Q: One lysine stands out at this site, reaching from a target helix to both the backbone and an aspartate of the binder. The target is a response regulatory domain-containing protein from Elizabethkingia, possibly just one domain of it, and the design is a 63-residue minibinder.

Target: MKTLEMLLVTNQQTDFNQFSNWKITSAENIEAAIEKIQSIDFDLIAVENNFDQNLTAKLQKIANLQQSDVPVFPFSSVADIIEKSNQVTEELKIQKQQNYSFTDNMFESHPLYCNK

Starting binder: PAEIMRLLAQGDPANLAEYRRLLYEVDDDDILFMIADTIMRVEGAPAEFRARRRARFRARRAQ

Predicted starting complex, target first:
Amino acid sequence: MKTLEMLLVTNQQTDFNQFSNWKITSAENIEAAIEKIQSIDFDLIAVENNFDQNLTAKLQKIANLQQSDVPVFPFSSVADIIEKSNQVTEELKIQKQQNYSFTDNMFESHPLYCNK
Amino acid sequence: PAEIMRLLAQGDPANLAEYRRLLYEVDDDDILFMIADTIMRVEGAPAEFRARRRARFRARRAQ
């Protein structure tokens, strides 16, 4: 089972040793979070609701430009993070199932299906 | 914009603080990506890592 990467943006100390499928990287503010994404590809970016919305939007834009499709979501509590992390894990399982069924056809890139 | 491109072309670690500041001032997708790529390069990010990000960005732009 692949270990997923989470970026947790919070100005509070938190202990997240219950996320067995996730490796958690913490950032104390939005600026630190933007620096973290320059070196790590994240599967989920969780941002505490108390940060500036303009800075949060900038983080989202930069992450989407550099990684594409990474969810950046605001949270109020650990329960929100748990719920979202489960959604991401489940979406990846569904995507994997669909890719298995589809990949037999999509893996063979035929000229008939590509318009020049 | 021309001045930004000239500053990025220098690729100088001494300009890292200015490159980071520009991230917050620029909204153009292409220029913003180039600023981030310059920061990664200046900070010593592996070329393979940067190349994967460039390939993803180019693929998205081609859609």

How do they meet?

A: All structures here are computed, and each effect reflects how a prediction model scores the interface, with nothing measured. That lysine, target Lys58, meets the end of the binder's second helix and the following loop. The third helix lies along target Lys61, Leu65 and Gln66, while the fourth reaches the target stretch from Ile37 to Asp41. Each variant makes substitutions in the parent, meaning the best binder so far.

Q: What happens with Leu32 to Tyr and Arg52 to Ala?

A: The variant is inferior by the score. Leu32 rests against target Lys61 and Leu65. Tyrosine hydrogen-bonds to target Gln38 and Gln66, but binder Leu23 loses its backbone bond to target Lys58, so the larger ring may disturb its neighbours. Ala52 gives up a marginal contact with target Asp41.

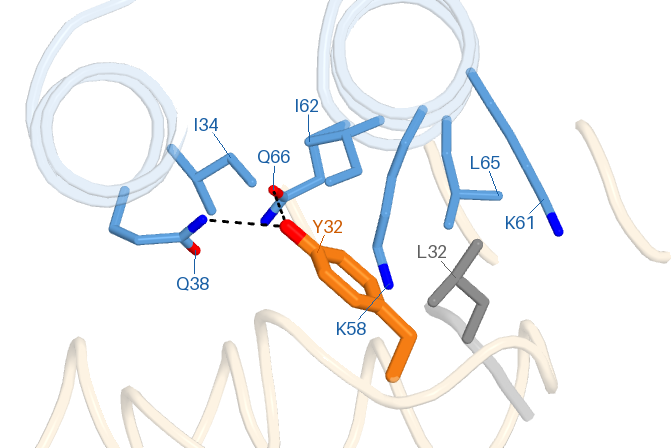
Leu32 to Tyr, with the old side chain gray, the new one orange and target residues, including Gln38, Leu65 and Gln66, blue. Only one of the repeated predictions is pictured each time, with dashes for its possible hydrogen bonds; the description keeps to bonds found in a majority of the models.

Q: And Ala36 to Leu with Phe49 to Arg?

A: The score is essentially unchanged, so the parent stays. Leu36 reaches target Ile62 as well as Gln66. Phe49 covers target Gln38 through Asp41, whereas arginine engages only Ser39. A gain and a loss may be cancelling.

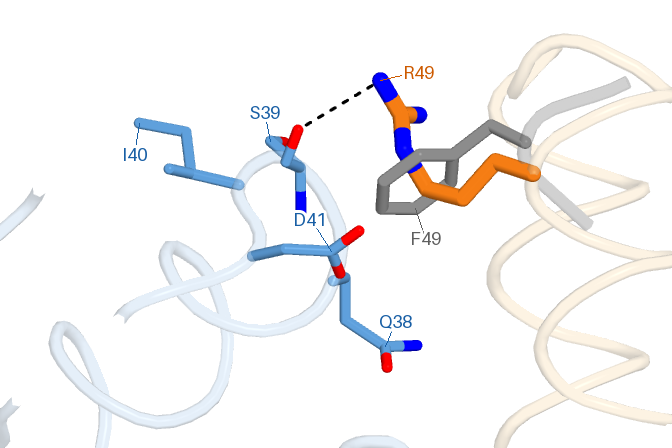
Phe49 to Arg beside target Gln38, Ser39, Ile40 and Asp41.

Q: What about Ala36 to Leu with Phe49 to Leu?

A: This pair is expected to enhance affinity, and the variant becomes the parent. Leu36 again adds target Ile62, plausibly filling hydrophobic space that alanine leaves open, and Leu49 sits against target Ser39 and Ile40. Only position 49 differs from the previous variant, so leucine suits it better than arginine.

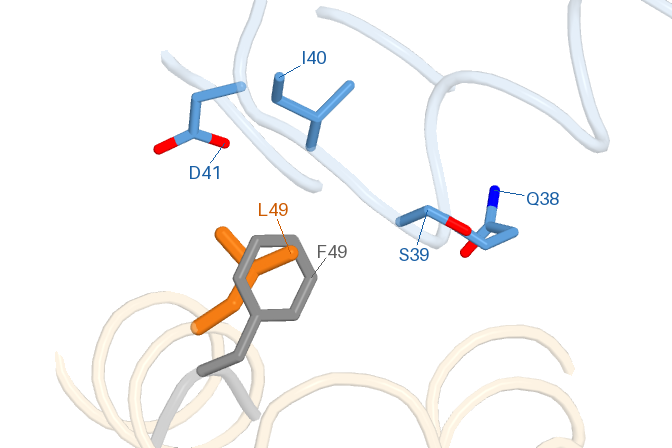
Phe49 to Leu beside target Gln38, Ser39, Ile40 and Asp41.

Q: How do Leu23 to Ile and Glu43 to Thr fare?

A: They leave predicted affinity about level and are not kept. Position 23 bonds to target Lys58 through its backbone, which isoleucine supplies equally well. Thr43 loses only a glancing contact with target Gln38.

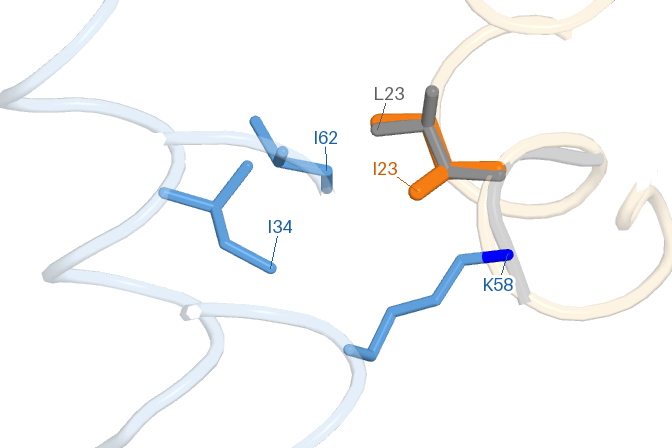
Leu23 to Ile near target Ile34, Lys58 and Ile62.

Q: What do Leu36 to Tyr and Leu49 to Thr do?

A: They are expected to reduce affinity greatly. The parent's leucines lie against target Ile62 and Gln66 and against Ser39 and Ile40, but the variant cannot be placed reliably. Tyrosine may be too bulky, or threonine too small and polar, though there are no new contacts to check.

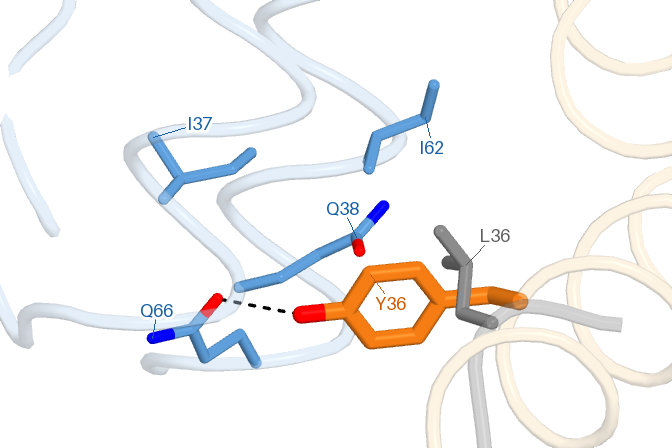
Leu36 to Tyr with target Ile37, Gln38, Ile62 and Gln66.

Q: And Tyr24 to Phe with Phe33 to Glu?

A: By the score, this is inferior. Phe24 keeps the tyrosine's contacts with target Glu31, Ile34, Leu55 and Lys58, and position 33 only grazes target Leu65 either way. Binder Arg20 loses its salt bridge to target Glu35, but the local contacts do not explain the decline.

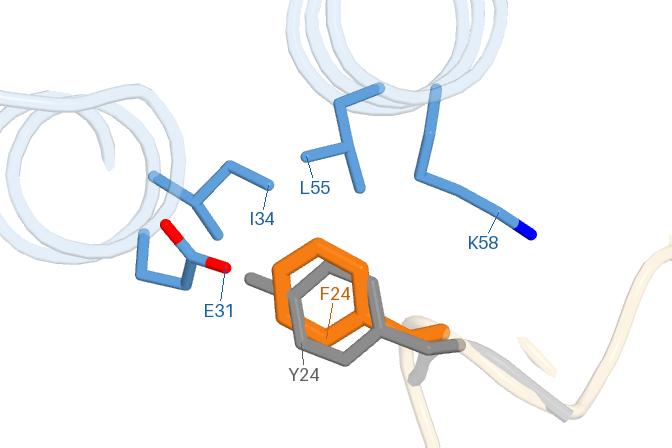
Tyr24 to Phe among target Glu31, Ile34, Leu55 and Lys58.

Q: What about Pro1 to Ser with Leu23 to Ile?

A: The variant is superior by the score, and both substitutions pass into the new parent. The contacts offer no reason: position 1 has no lasting contact with the target, and Ile23 keeps the same backbone bond to target Lys58. Ile23 brings no gain when paired with Thr43, so the credit remains uncertain.

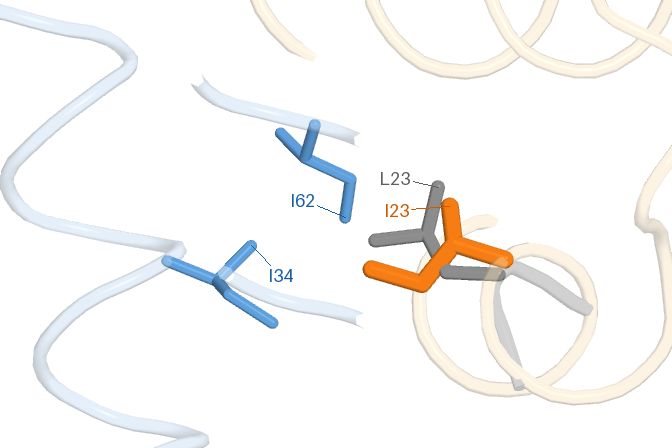
Leu23 to Ile near target Ile34 and Ile62.

Q: How do Asp27 to Leu and Arg53 to Phe fare?

A: A large reduction in affinity is expected. Leu27 loses the aspartate's salt bridge to target Lys58 and its backbone bond to Lys61. Arg53 hydrogen-bonds to the backbone of target Ile37 and Ile40 and pairs with Asp41, whereas phenylalanine merely leans on target Leu65 and Gln66. Either polar loss could be responsible.

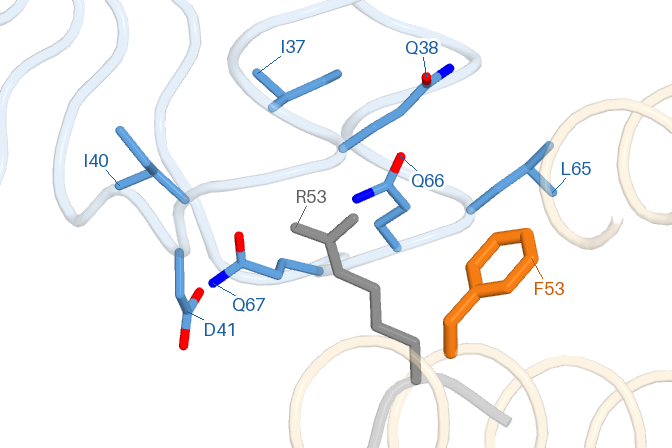
Arg53 to Phe with target Ile37, Ile40, Asp41, Leu65 and Gln66.

Q: And Leu36 to Tyr with Arg53 to Asn?

A: That variant is far inferior by the score. Tyr36 keeps target Ile62 and bonds to the backbone of Gln38. Asn53 retains only target Gln66, probably because a short, neutral amide cannot replace arginine's reach and charge. Binder Leu49 also slips off target Ile40 and Asp41.

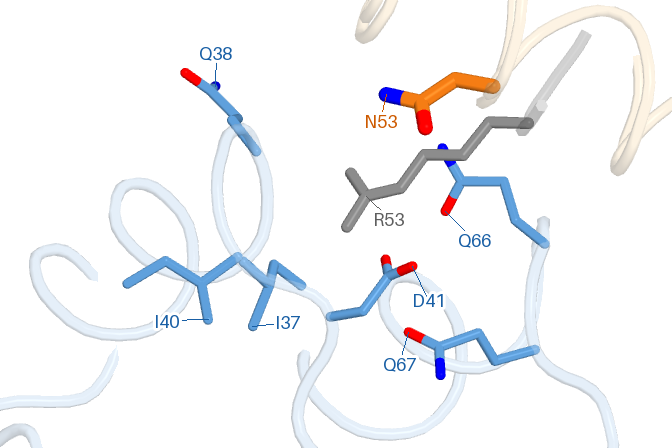
Arg53 to Asn with target Ile37, Ile40, Asp41 and Gln66.

Q: What comes of Asp29 to Trp and Arg53 to Gln?

A: Predicted affinity is sharply reduced. Trp29 lies against target Lys61 and Leu65, without the aspartate's salt bridge to that lysine. Gln53 bonds to target Gln66 and the Ile37 backbone but misses Ile40 and Asp41, suggesting that a partial imitation of arginine is insufficient.

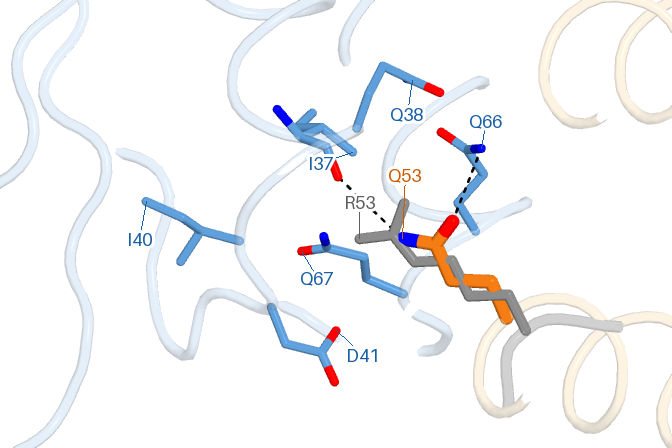
Arg53 to Gln with target Ile37, Ile40, Asp41 and Gln66.

Q: What about Ile23 to Glu with Arg53 to Ile?

A: The score rates this far inferior, and no dependable arrangement of the complex emerges. Isoleucine's side chain cannot donate arginine's hydrogen bonds or pair with target Asp41, a likely cause, although the new charge at binder position 23 may contribute.

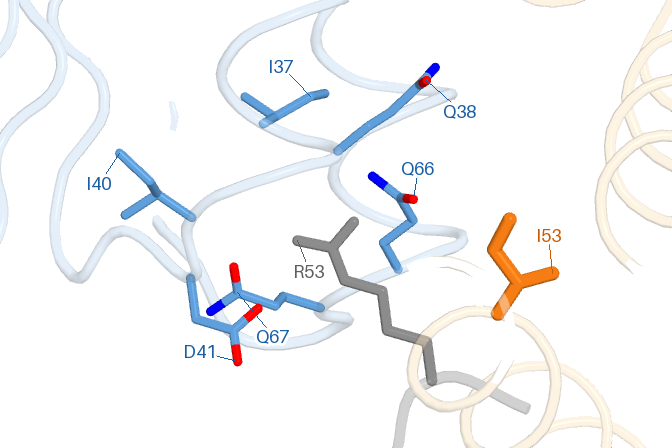
Arg53 to Ile with target Ile37, Ile40, Asp41 and Gln66.

Q: And Asp29 to Phe with Leu36 to Arg?

A: These are expected to reduce affinity severely, and the binder's position becomes uncertain. Phenylalanine cannot form the parent's salt bridge to target Lys61, and arginine would bring a charge to where leucine meets the hydrophobic target Ile62. Both explanations are inferences from the parent.

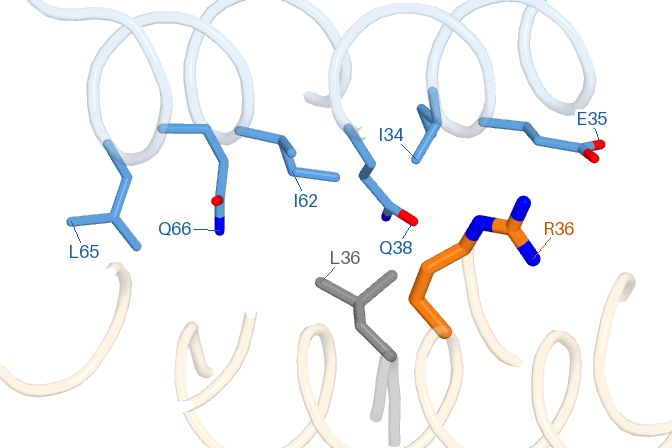
Leu36 to Arg with target Gln38, Ile62, Leu65 and Gln66.

Q: What do Leu36 to Ala and Leu49 to Phe do?

A: Restoring these starting residues is inferior by the score. Ala36 loses target Ile62 and scarcely reaches Gln66, while Phe49 adds target Gln38 to the leucine's contacts. This supports the leucine pair without separating its members.

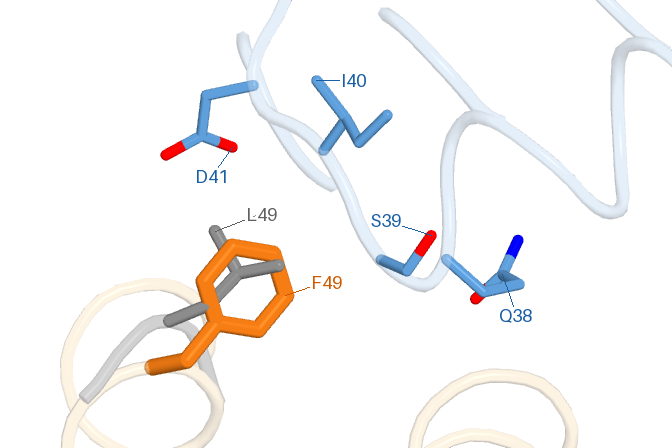
Leu49 to Phe beside target Gln38, Ser39, Ile40 and Asp41.

Q: How about Arg20 to Lys and Val26 to Phe?

A: Expected affinity holds steady, and the parent stays. Lysine preserves the salt bridge to target Glu35, and position 26 still bonds to target Lys58 through its backbone, which may explain why that side chain can change.

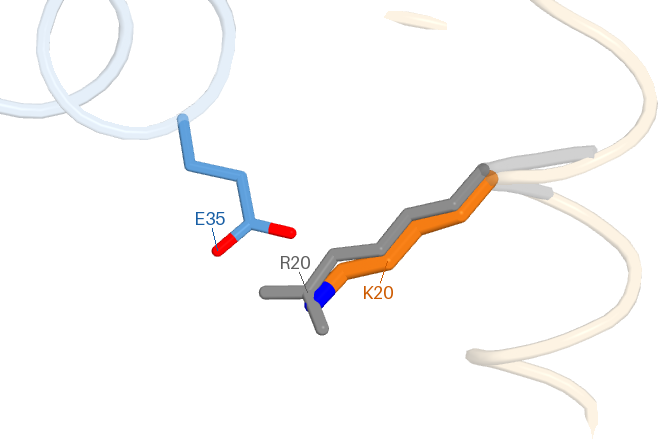
Arg20 to Lys beside target Glu35.

Q: And Asp29 to Met with Arg56 to Val?

A: The variant is comparable by the score and is not adopted. Met29 keeps target Leu65 but loses the salt bridge to Lys61. Val56 rests along target Gln66 to Ser68, without arginine's bonds to the backbone of target Asn64 and Leu65. Those polar links seem dispensable, though a new bond from binder Arg60 to the target Gln67 backbone may compensate.

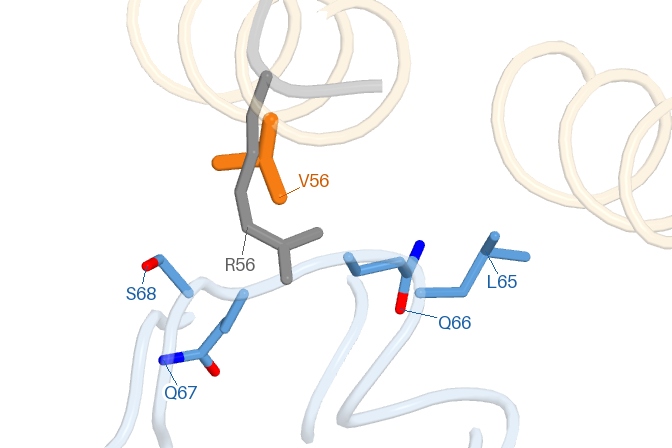
Arg56 to Val near target Leu65 to Ser68, with the old binder laid onto the new pose.

Q: What happens with Leu36 to Phe and Arg53 to Phe?

A: Affinity is expected to be much reduced. Phe36 keeps target Ile62 and exchanges Gln66 for Gln38 and Leu65. Phe53 touches only target Gln66, so extra aromatic surface apparently cannot make up for arginine's hydrogen bonds and salt bridge.

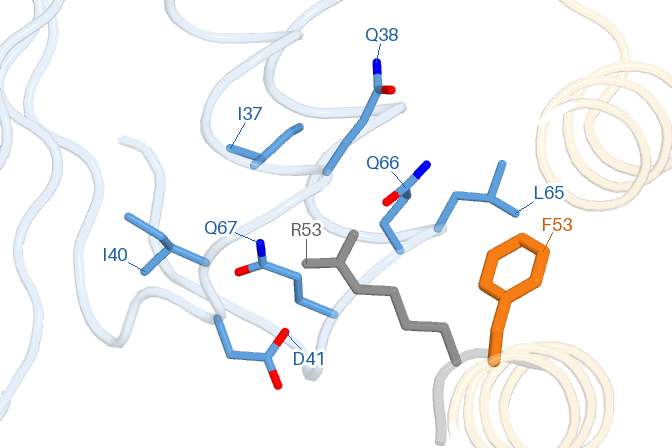
Arg53 to Phe with target Ile37, Ile40, Asp41 and Gln66.

Q: What about Asp29 to Ser with Glu43 to Lys?

A: The score hardly moves, so neither is carried forward. Ser29 loses the salt bridge to target Lys61, and binder Asp27 switches its own from target Lys58 to Lys61. Lys43 pairs with target Glu35, where glutamate only brushes Gln38. The rearranged charges may balance out.

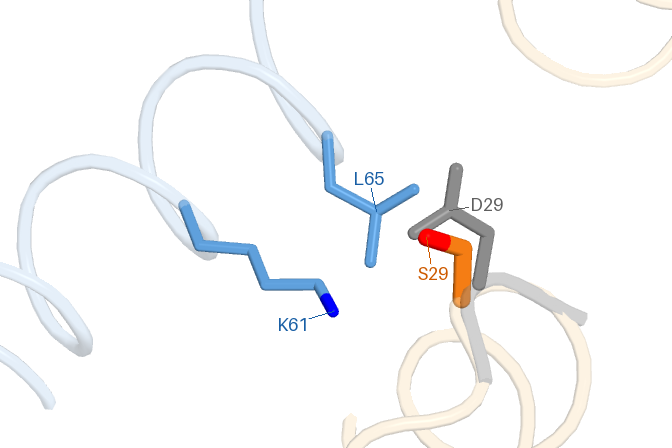
Asp29 to Ser beside target Lys61 and Leu65.

Q: And Arg20 to Ile with Leu32 to Phe?

A: This is far inferior by the score, with no trustworthy placement on the target. Isoleucine cannot pair with target Glu35, and phenylalanine may crowd the spot where leucine fits against target Lys58, Lys61 and Leu65.

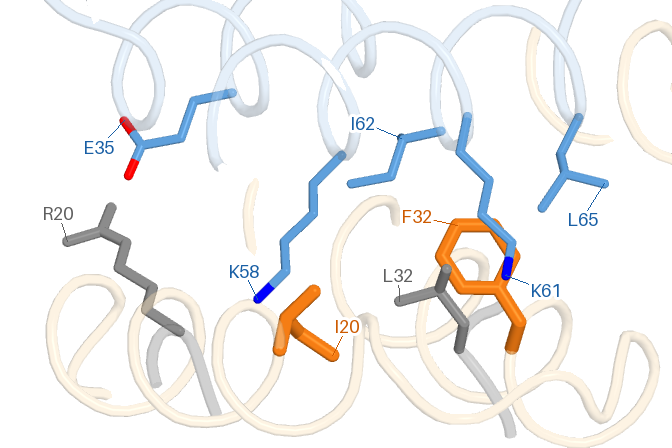
Leu32 to Phe and Arg20 to Ile with target Glu35, Lys58, Lys61 and Leu65.

Q: How do Leu32 to Trp and Arg53 to Tyr fare?

A: They are expected to reduce affinity by a wide margin. The complex is too uncertain for new contacts to be read. Tryptophan plausibly overfills the leucine's place by target Leu65, while tyrosine lacks the positive charge that matches target Asp41.

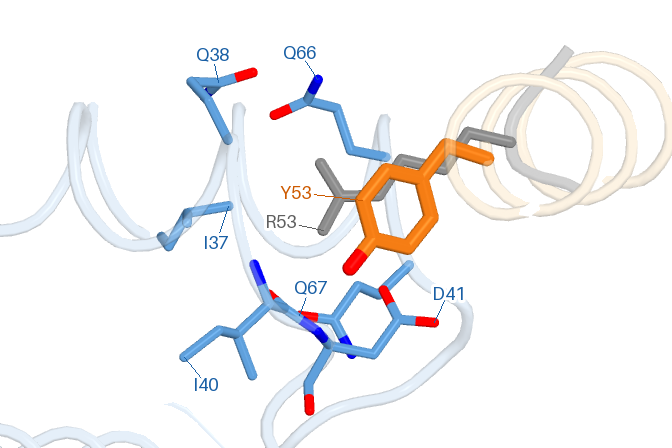
Arg53 to Tyr near target Ile37, Ile40, Asp41 and Gln66, with the variant laid onto the parent's pose.

Q: Which design is best overall?

A: It is the one carrying Pro1 to Ser, Leu23 to Ile, Ala36 to Leu and Phe49 to Leu. It is far superior to the start by the score, and its interface is predicted with confidence.

Final binder: SAEIMRLLAQGDPANLAEYRRLIYEVDDDDILFMILDTIMRVEGAPAELRARRRARFRARRAQ

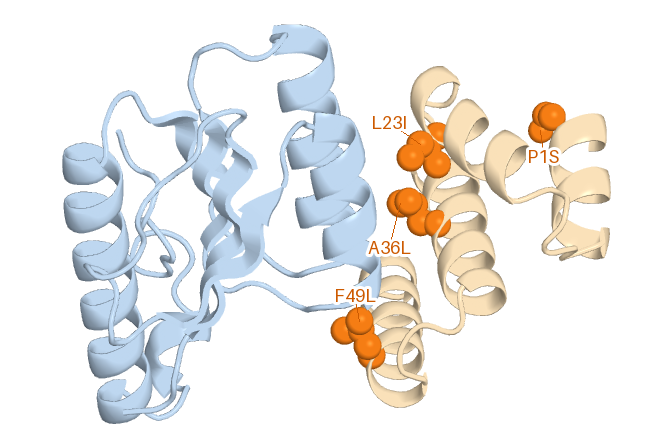
The whole final complex, with the target pale blue, the binder pale orange and side chains that differ from the start as orange spheres.

Q: What does this target want from a binder?

A: The predictions most consistently favor arginine at binder position 53, where a long, positive side chain reaches target Asp41 and the backbone of Ile37 and Ile40. Every variant replacing it is far inferior by the score, though each carries another substitution too.

They also favor medium-sized aliphatic side chains: Leu32 against target Lys61 and Leu65, Leu36 against target Ile62 and Gln66, and Leu49 along target Ser39 to Asp41. Binder Tyr24 covers target Ile34 and Leu55, Asp27 and the nearby binder backbone hold target Lys58, and arginine or lysine at binder position 20 matches target Glu35. Binder positions 26, 43 and 56 appear more forgiving, and 29 accepts methionine or serine.

Judging from paired substitutions, the predictions disfavor aromatic rings at binder positions 29, 32 and 36, arginine at 36 and, above all, any loss of Arg53.